Q: What is the target?

A: An SMI1/KNR4 family protein from Pseudomonadota, possibly a single domain of it.

Q: The binder is an 82-residue minibinder.

The target sequence: MWKSLVEGLGKECRFETQANNSEIAVAEAKLNVVLPDALKACLLESNGIFGEYDLGLVWSIERIISTNIEFRESTEFSELYMPFDSMLFFADAGNGDQFFFPLQSSKVRRNDVFVWSHEDDSRNWVAPSMQKYIEWWVSGKINV

The starting binder: GKKEVIEKETIRFRVEKSWSSDEILEELLAAAGEKDEAEEGIVEEAEERFKDLAEWIKESIKGRSPDSATVDLTIPFEFEVN

Co-folded model of the target and the binder:
Amino acid sequence: MWKSLVEGLGKECRFETQANNSEIAVAEAKLNVVLPDALKACLLESNGIFGEYDLGLVWSIERIISTNIEFRESTEFSELYMPFDSMLFFADAGNGDQFFFPLQSSKVRRNDVFVWSHEDDSRNWVAPSMQKYIEWWVSGKINV
Amino acid sequence: GKKEVIEKETIRFRVEKSWSSDEILEELLAAAGEKDEAEEGIVEEAEERFKDLAEWIKESIKGRSPDSATVDLTIPFEFEVN
């Protein structure tokens, strides 16, 4: 479903070997979250989806782990930005901004996708679901 | 196709770390504008979404050292266009 969605949008993307359930369980344990079903299903088809210039339309599970830990634990970021504990980052916007799912009580409760702006720390809605995020981002309907 | 239009609104307000999610909700609703009595059903649906957002904002500011933060959010509204 996810690979064919991306291929059907006519944009040249690079896919990777699929992740497995063990790797997802490790990510959930390390991040103390429950990953949303859409993100899990996507990772089980391809461990990341990458566009031009290796832009992460969807990051690999390894990058999801490392980036979210870095954001949550960085002393430099803690001096500049509000805490990131309520966010699950999963993709790049290509300019330093990053896409995330909101977290409430360690769980993604809604399918909505937001973007975080590195310039002003704003948290802005961009899509009602991961599927729409992919469709709208690839077609140019999301502006950052 | 549907005639519904998703409208997005940028809401800017200051929030105090000591506020409950209910107090944040009140400020969020005030920043979003006045209630329209003719559209009470639409307001009820929007209120539930704002309640979720207020709870998320409360979780976002916990653990921060300063007592207040400025929140700058873009959120969707879904309305039927007359």

Where do they meet?

A: The binder's third strand pairs with the target strand around Arg123 to Trp125. Its second helix and the following loop face the target's Met82, Pro83, Ser86 and a stretch from Phe100 to Asp112. All structures and effects here are computed predictions, with nothing measured.

Q: Each mutant edits the best binder so far, the parent. With arginine 64 to glutamate and alanine 69 to leucine, is binding tighter or looser?

A: Looser, by prediction. The binder's loop residue Arg64 rests on target Pro83, and its strand residue Ala69 on target Met82. The mutant cannot be placed reliably, and neither edit can be singled out.

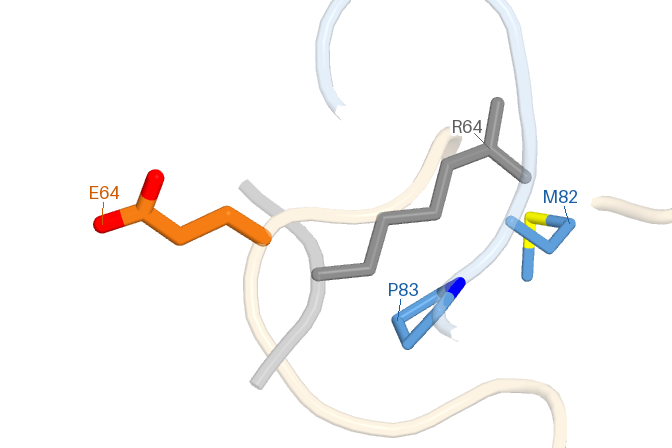
Arginine 64 to glutamate near target Met82 and Pro83, with the old side chain gray, the new one orange and target residues blue. In every panel, a dashed line is a polar contact in that particular model; the text goes by what most predictions agree on, which may be fewer bonds.

Q: Is binding better after aspartate 52 to glycine and threonine 74 to leucine, or not?

A: It is predicted to be worse, with no dependable placement. In the parent, helix residue Asp52 hydrogen-bonds through its backbone to target Gln104, and strand residue Thr74 bonds to target Asn124 and Trp125. Glycine can loosen a helix and leucine lacks threonine's hydroxyl, so either could matter.

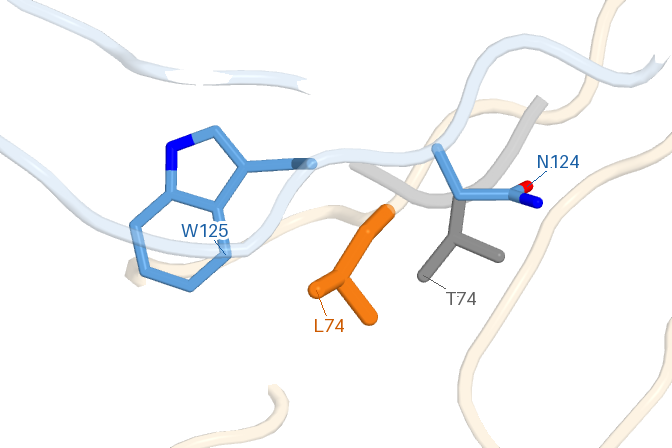
Threonine 74 to leucine, overlaid on the parent's pose, beside target Asn124 and Trp125.

Q: A colleague wonders whether tryptophan 56 to methionine weakens or strengthens binding.

A: It weakens predicted binding. From the binder's helix, Trp56 hydrogen-bonds to target Ser86 and nestles against Phe100, Pro102, Gln104 and Arg123. Methionine offers neither the broad ring nor its hydrogen-bond donor, which probably explains why the binding position becomes uncertain.

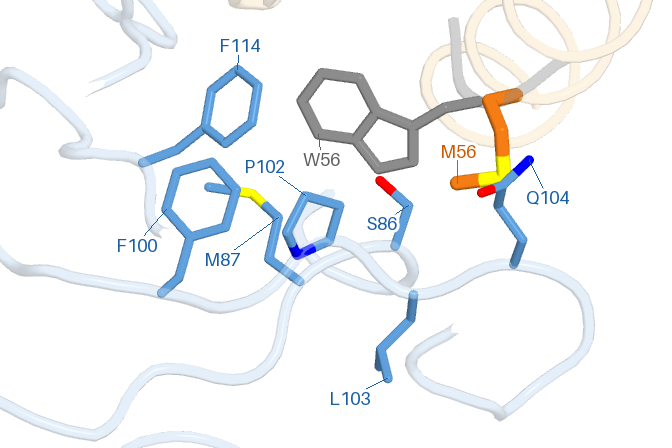
Tryptophan 56 to methionine, overlaid on the parent's pose, among target Ser86, Phe100, Pro102 and Gln104.

Q: Does arginine 64 to glutamine with threonine 74 to leucine bind more tightly or more loosely?

A: More loosely in the model, again without a trustworthy arrangement. The original residues touch target Pro83 and Asn124, respectively. Leu74 recurs in weaker mutants, making it a suspect, but it never appears alone.

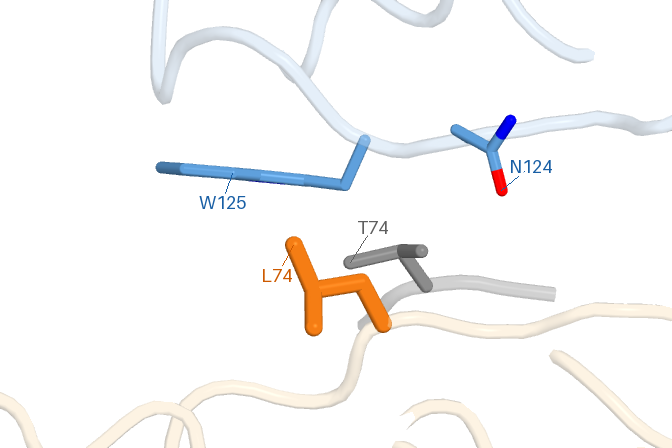
Threonine 74 to leucine, superimposed on the parent's pose, near target Asn124 and Trp125.

Q: Is binding better after aspartate 72 to isoleucine?

A: Better, the prediction says, and this becomes the parent. The binder's Asp72 sits near target Asp120, negative against negative. Isoleucine lies against Asp120 and Ser122 and keeps the backbone bond to target Arg123. Relieved repulsion and a side chain suited to strands probably outweigh the lost salt bridge from binder Glu55 to target Arg109.

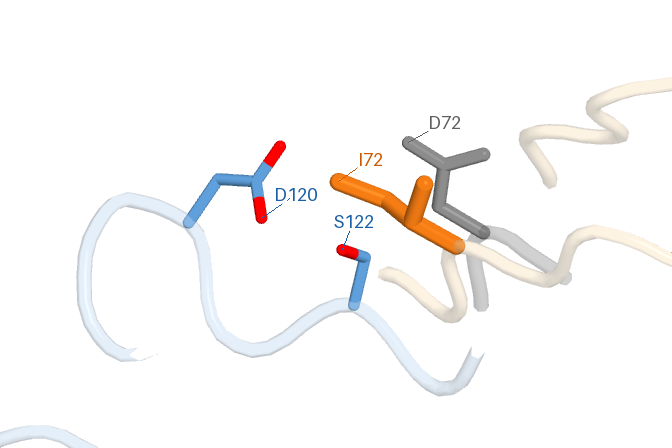
Aspartate 72 to isoleucine beside target Asp120 and Ser122.

Q: Next door, does leucine 73 to glutamine help or hurt?

A: It hurts computed binding. Like leucine, glutamine leans on target Arg123, and it adds a hydrogen bond to that residue's backbone. But binder Thr74 loses its own backbone bond to Arg123, so the new bond seems to cost some strand pairing.

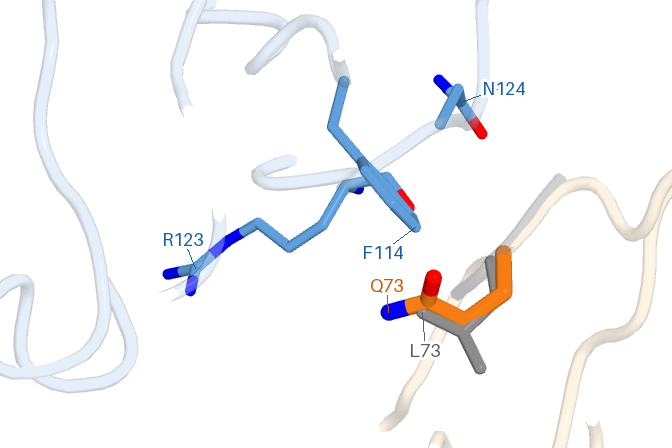
Leucine 73 to glutamine near target Phe114, Arg123 and Asn124.

Q: Is alanine 69 to aspartate tighter or looser than the parent?

A: Looser, as modelled. Alanine touches target Met82, whereas aspartate finds no lasting contact, plausibly because a charge suits that greasy neighbour poorly. The binder shifts. It gains contacts elsewhere, but its Trp56 loses a hydrogen bond to target Ser86 and its contact with Arg123.

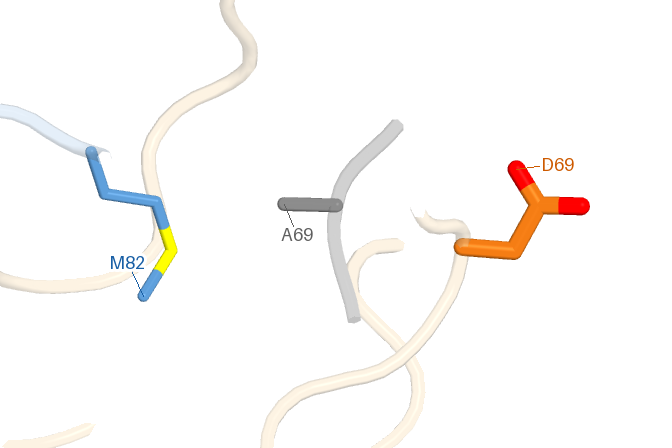
Alanine 69 to aspartate beside target Met82.

Q: Is binding better after leucine 73 to histidine, or not?

A: No, it is expected to be worse. Leucine sits against target Arg123, while histidine only grazes Phe114, Arg123 and Asn124. The binder's helix gains contact with target Phe114, but its Ala69, Ile72 and Thr74 all lose interactions, suggesting a less well seated strand.

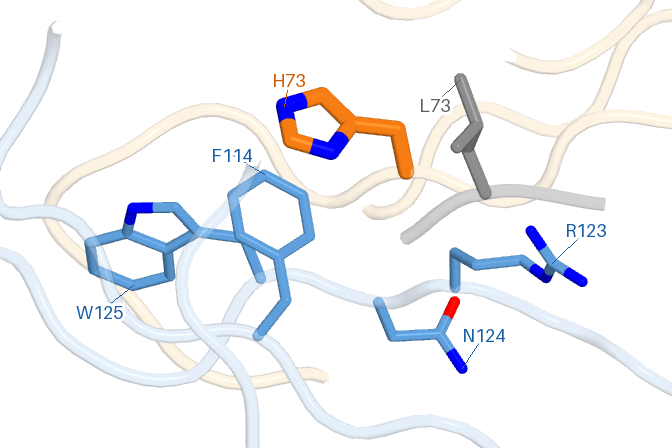
Leucine 73 to histidine among target Phe114, Arg123, Asn124 and Trp125.

Q: My colleague asks how isoleucine 6 to valine with isoleucine 75 to arginine compares.

A: Predicted binding is far poorer, with no reliable placement. Ile6, on the binder's first strand, rests on target Trp125, and Ile75, on the third, just brushes it. This mutant alone cannot separate the edits.

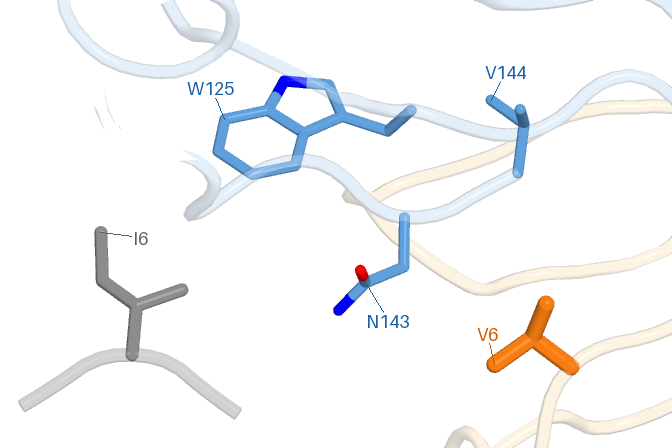
Isoleucine 6 to valine, overlaid on the parent's pose, near target Trp125, Asn143 and Val144.

Q: Does arginine 64 to asparagine bind more tightly or more loosely?

A: Neither; the prediction is about level, and the parent stays. In this parent, Arg64 hydrogen-bonds to the backbone of target Arg72. Asparagine makes no consistent contact, so that bond appears to be worth little.

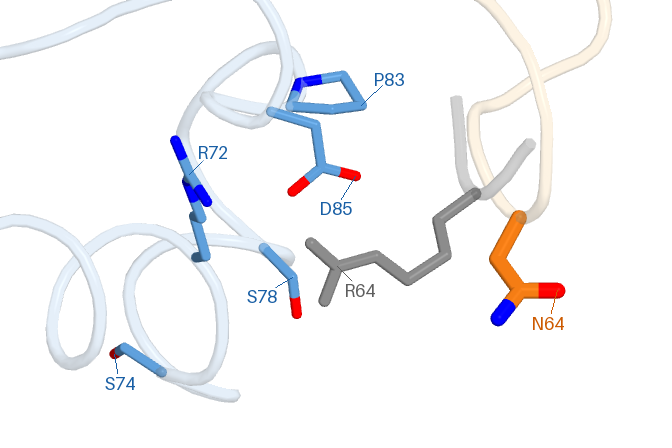
Arginine 64 to asparagine near target Arg72, Ser78 and Pro83.

Q: Is binding better after isoleucine 75 to arginine alone?

A: It is predicted to be far worse, and the binder cannot be positioned with confidence. This edit is thus enough to account for the earlier pair's result. Isoleucine's light touch on target Trp125 hardly explains it; perhaps a long, charged side chain disturbs the binder's own fold.

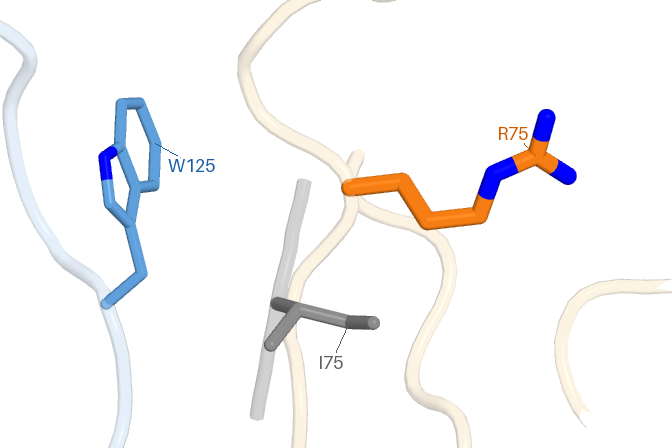
Isoleucine 75 to arginine beside target Trp125.

Q: Would serine 60 to valine bind more poorly or more strongly?

A: Predicted binding is comparable, so the edit is not kept. This helix position trades a hydrogen bond with target Ser86 for nonpolar contact with Met82. Binder Trp56 also loses a bond to Ser86, while Glu55 regains its salt bridge to target Arg109. The changes seem to cancel.

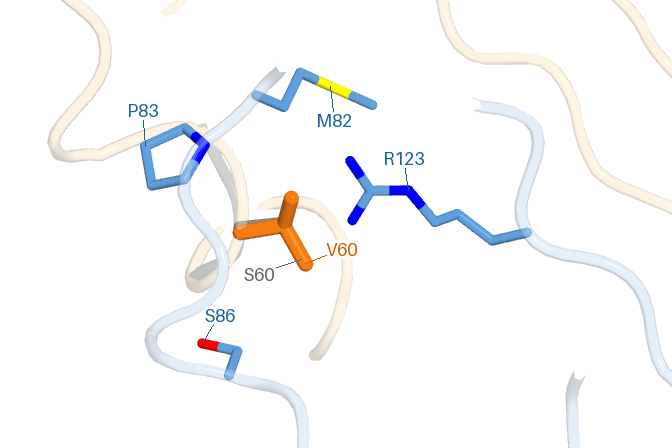
Serine 60 to valine near target Met82, Pro83 and Ser86.

Q: Is arginine 64 to tryptophan tighter or looser?

A: Tighter in the model, and it becomes the parent. The bond to target Arg72 goes, and the ring spreads over target Tyr81, Met82 and Pro83. Binder Glu55 also recovers its salt bridge. Since asparagine brings no gain here, covering that nonpolar patch is the likely benefit, more than shedding arginine.

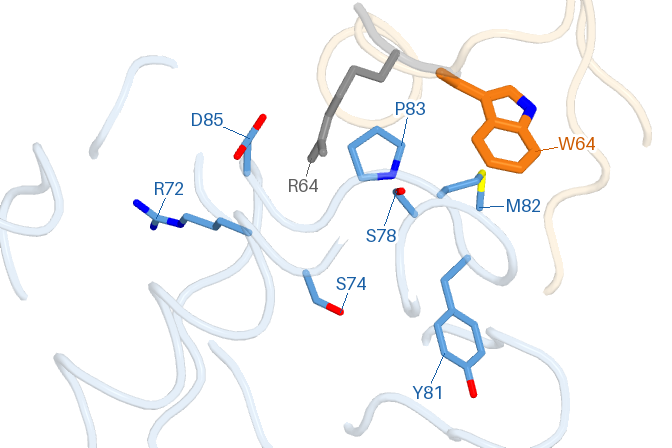
Arginine 64 to tryptophan near target Tyr81, Met82 and Pro83.

Q: Is binding better after leucine 73 to phenylalanine, or not?

A: Computed binding is worse. Both side chains meet target Arg123, and binder Val71 even gains contact with target Met82, so the contacts don't explain it. With glutamine and histidine also weaker, leucine's shape may matter as well as its greasiness.

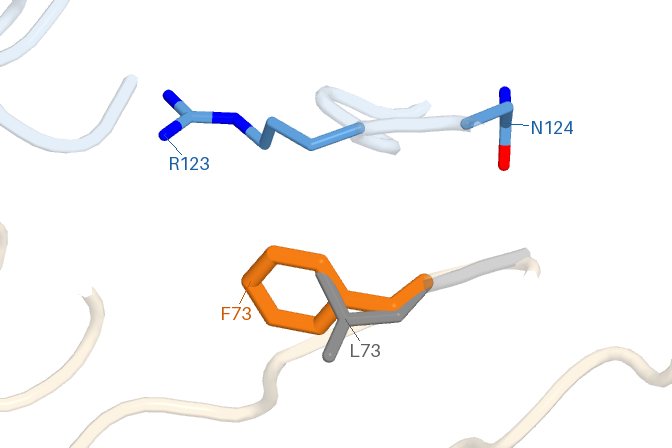
Leucine 73 to phenylalanine beside target Arg123 and Asn124.

Q: My colleague wonders which way isoleucine 61 to valine goes.

A: Neither way, by prediction, and the parent stays. At this helix position both residues only skim target Met82. Binder Val71 picks up contact with Met82, to no evident benefit.

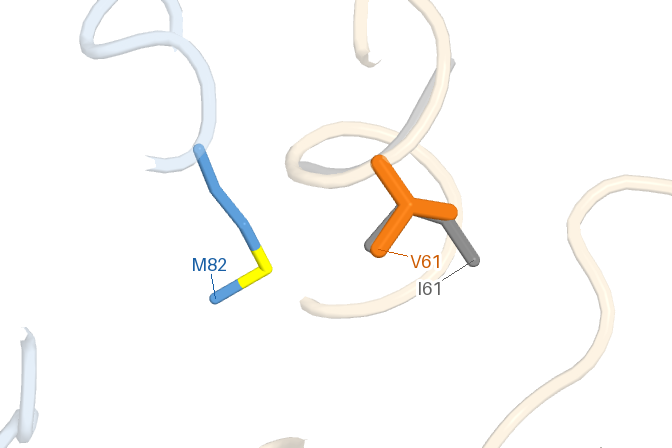
Isoleucine 61 to valine near target Met82.

Q: With lysine 8 to tryptophan and proline 76 to glycine, is binding tighter or looser?

A: Far tighter, as predicted, and both edits carry forward. Both original strand residues lie against target Trp125. The new Trp8 has no stable target contact, but Gly76 hydrogen-bonds to Trp125 through its backbone. Binder Thr74 adds a bond to Trp125's backbone, and Glu7 moves against that residue. Glycine has the backbone NH that proline lacks, which may help, but neither edit appears alone to claim the credit.

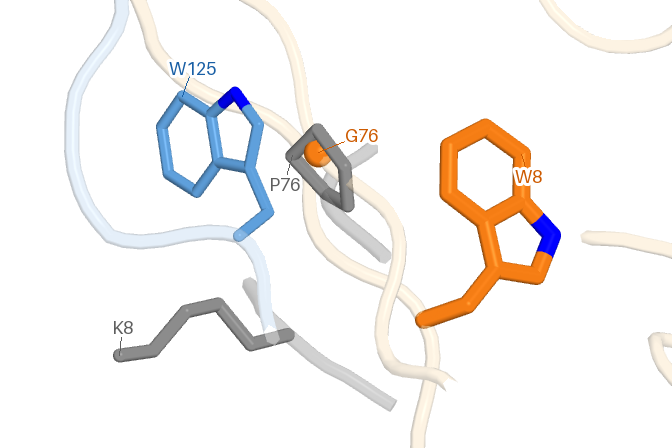
Proline 76 to glycine and lysine 8 to tryptophan around target Trp125.

Q: Is binding better after isoleucine 61 to leucine and leucine 73 to phenylalanine?

A: No, it is modelled as worse. Position 61 still only brushes target Met82 and position 73 still meets Arg123, while binder Asp52 loses its backbone bond to target Gln104. Phe73 is unfavorable alone in the previous parent, making it the likelier cause.

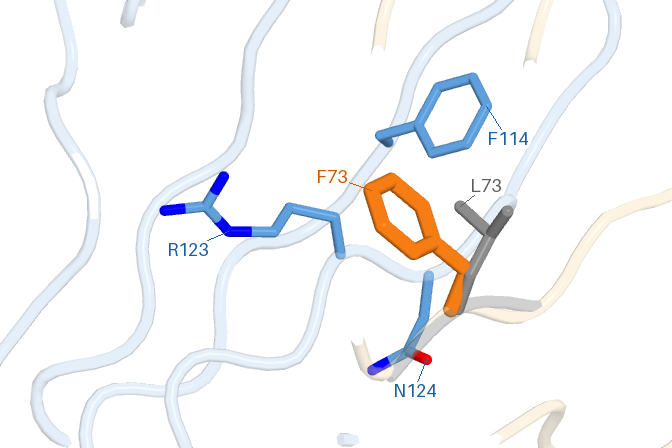
Leucine 73 to phenylalanine near target Phe114, Arg123 and Asn124.

Q: Which design is best overall?

A: The one with aspartate 72 to isoleucine, arginine 64 to tryptophan, lysine 8 to tryptophan and proline 76 to glycine. It is predicted to bind far better than the start, with a confidently modelled interface.

Its sequence: GKKEVIEWETIRFRVEKSWSSDEILEELLAAAGEKDEAEEGIVEEAEERFKDLAEWIKESIKGWSPDSATVILTIGFEFEVN

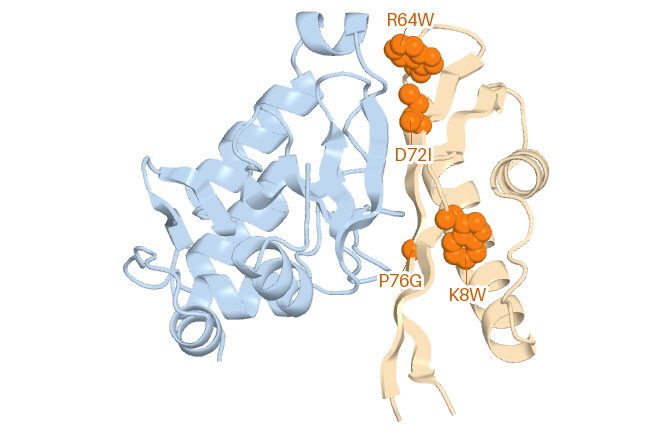
The final complex, with the target pale blue, the binder pale orange and side chains that differ from the start as orange spheres.

Q: What does this target want from a binder?

A: The predictions favor a strand paired with target Arg123 to Trp125, carrying uncharged isoleucine at binder position 72 near target Asp120, leucine at 73 and isoleucine at 75. Thr74 is worth keeping, and Gly76 is favored together with Trp8. They also favor tryptophan at 56, reaching target Ser86, Phe100 and Pro102, and another at 64 over target Tyr81 to Pro83, with alanine at 69 beside Met82. Binder positions 60 and 61 tolerate valine.

They disfavor aspartate at binder positions 69 and 72, arginine at 75, methionine at 56, and glutamine, histidine or phenylalanine at 73.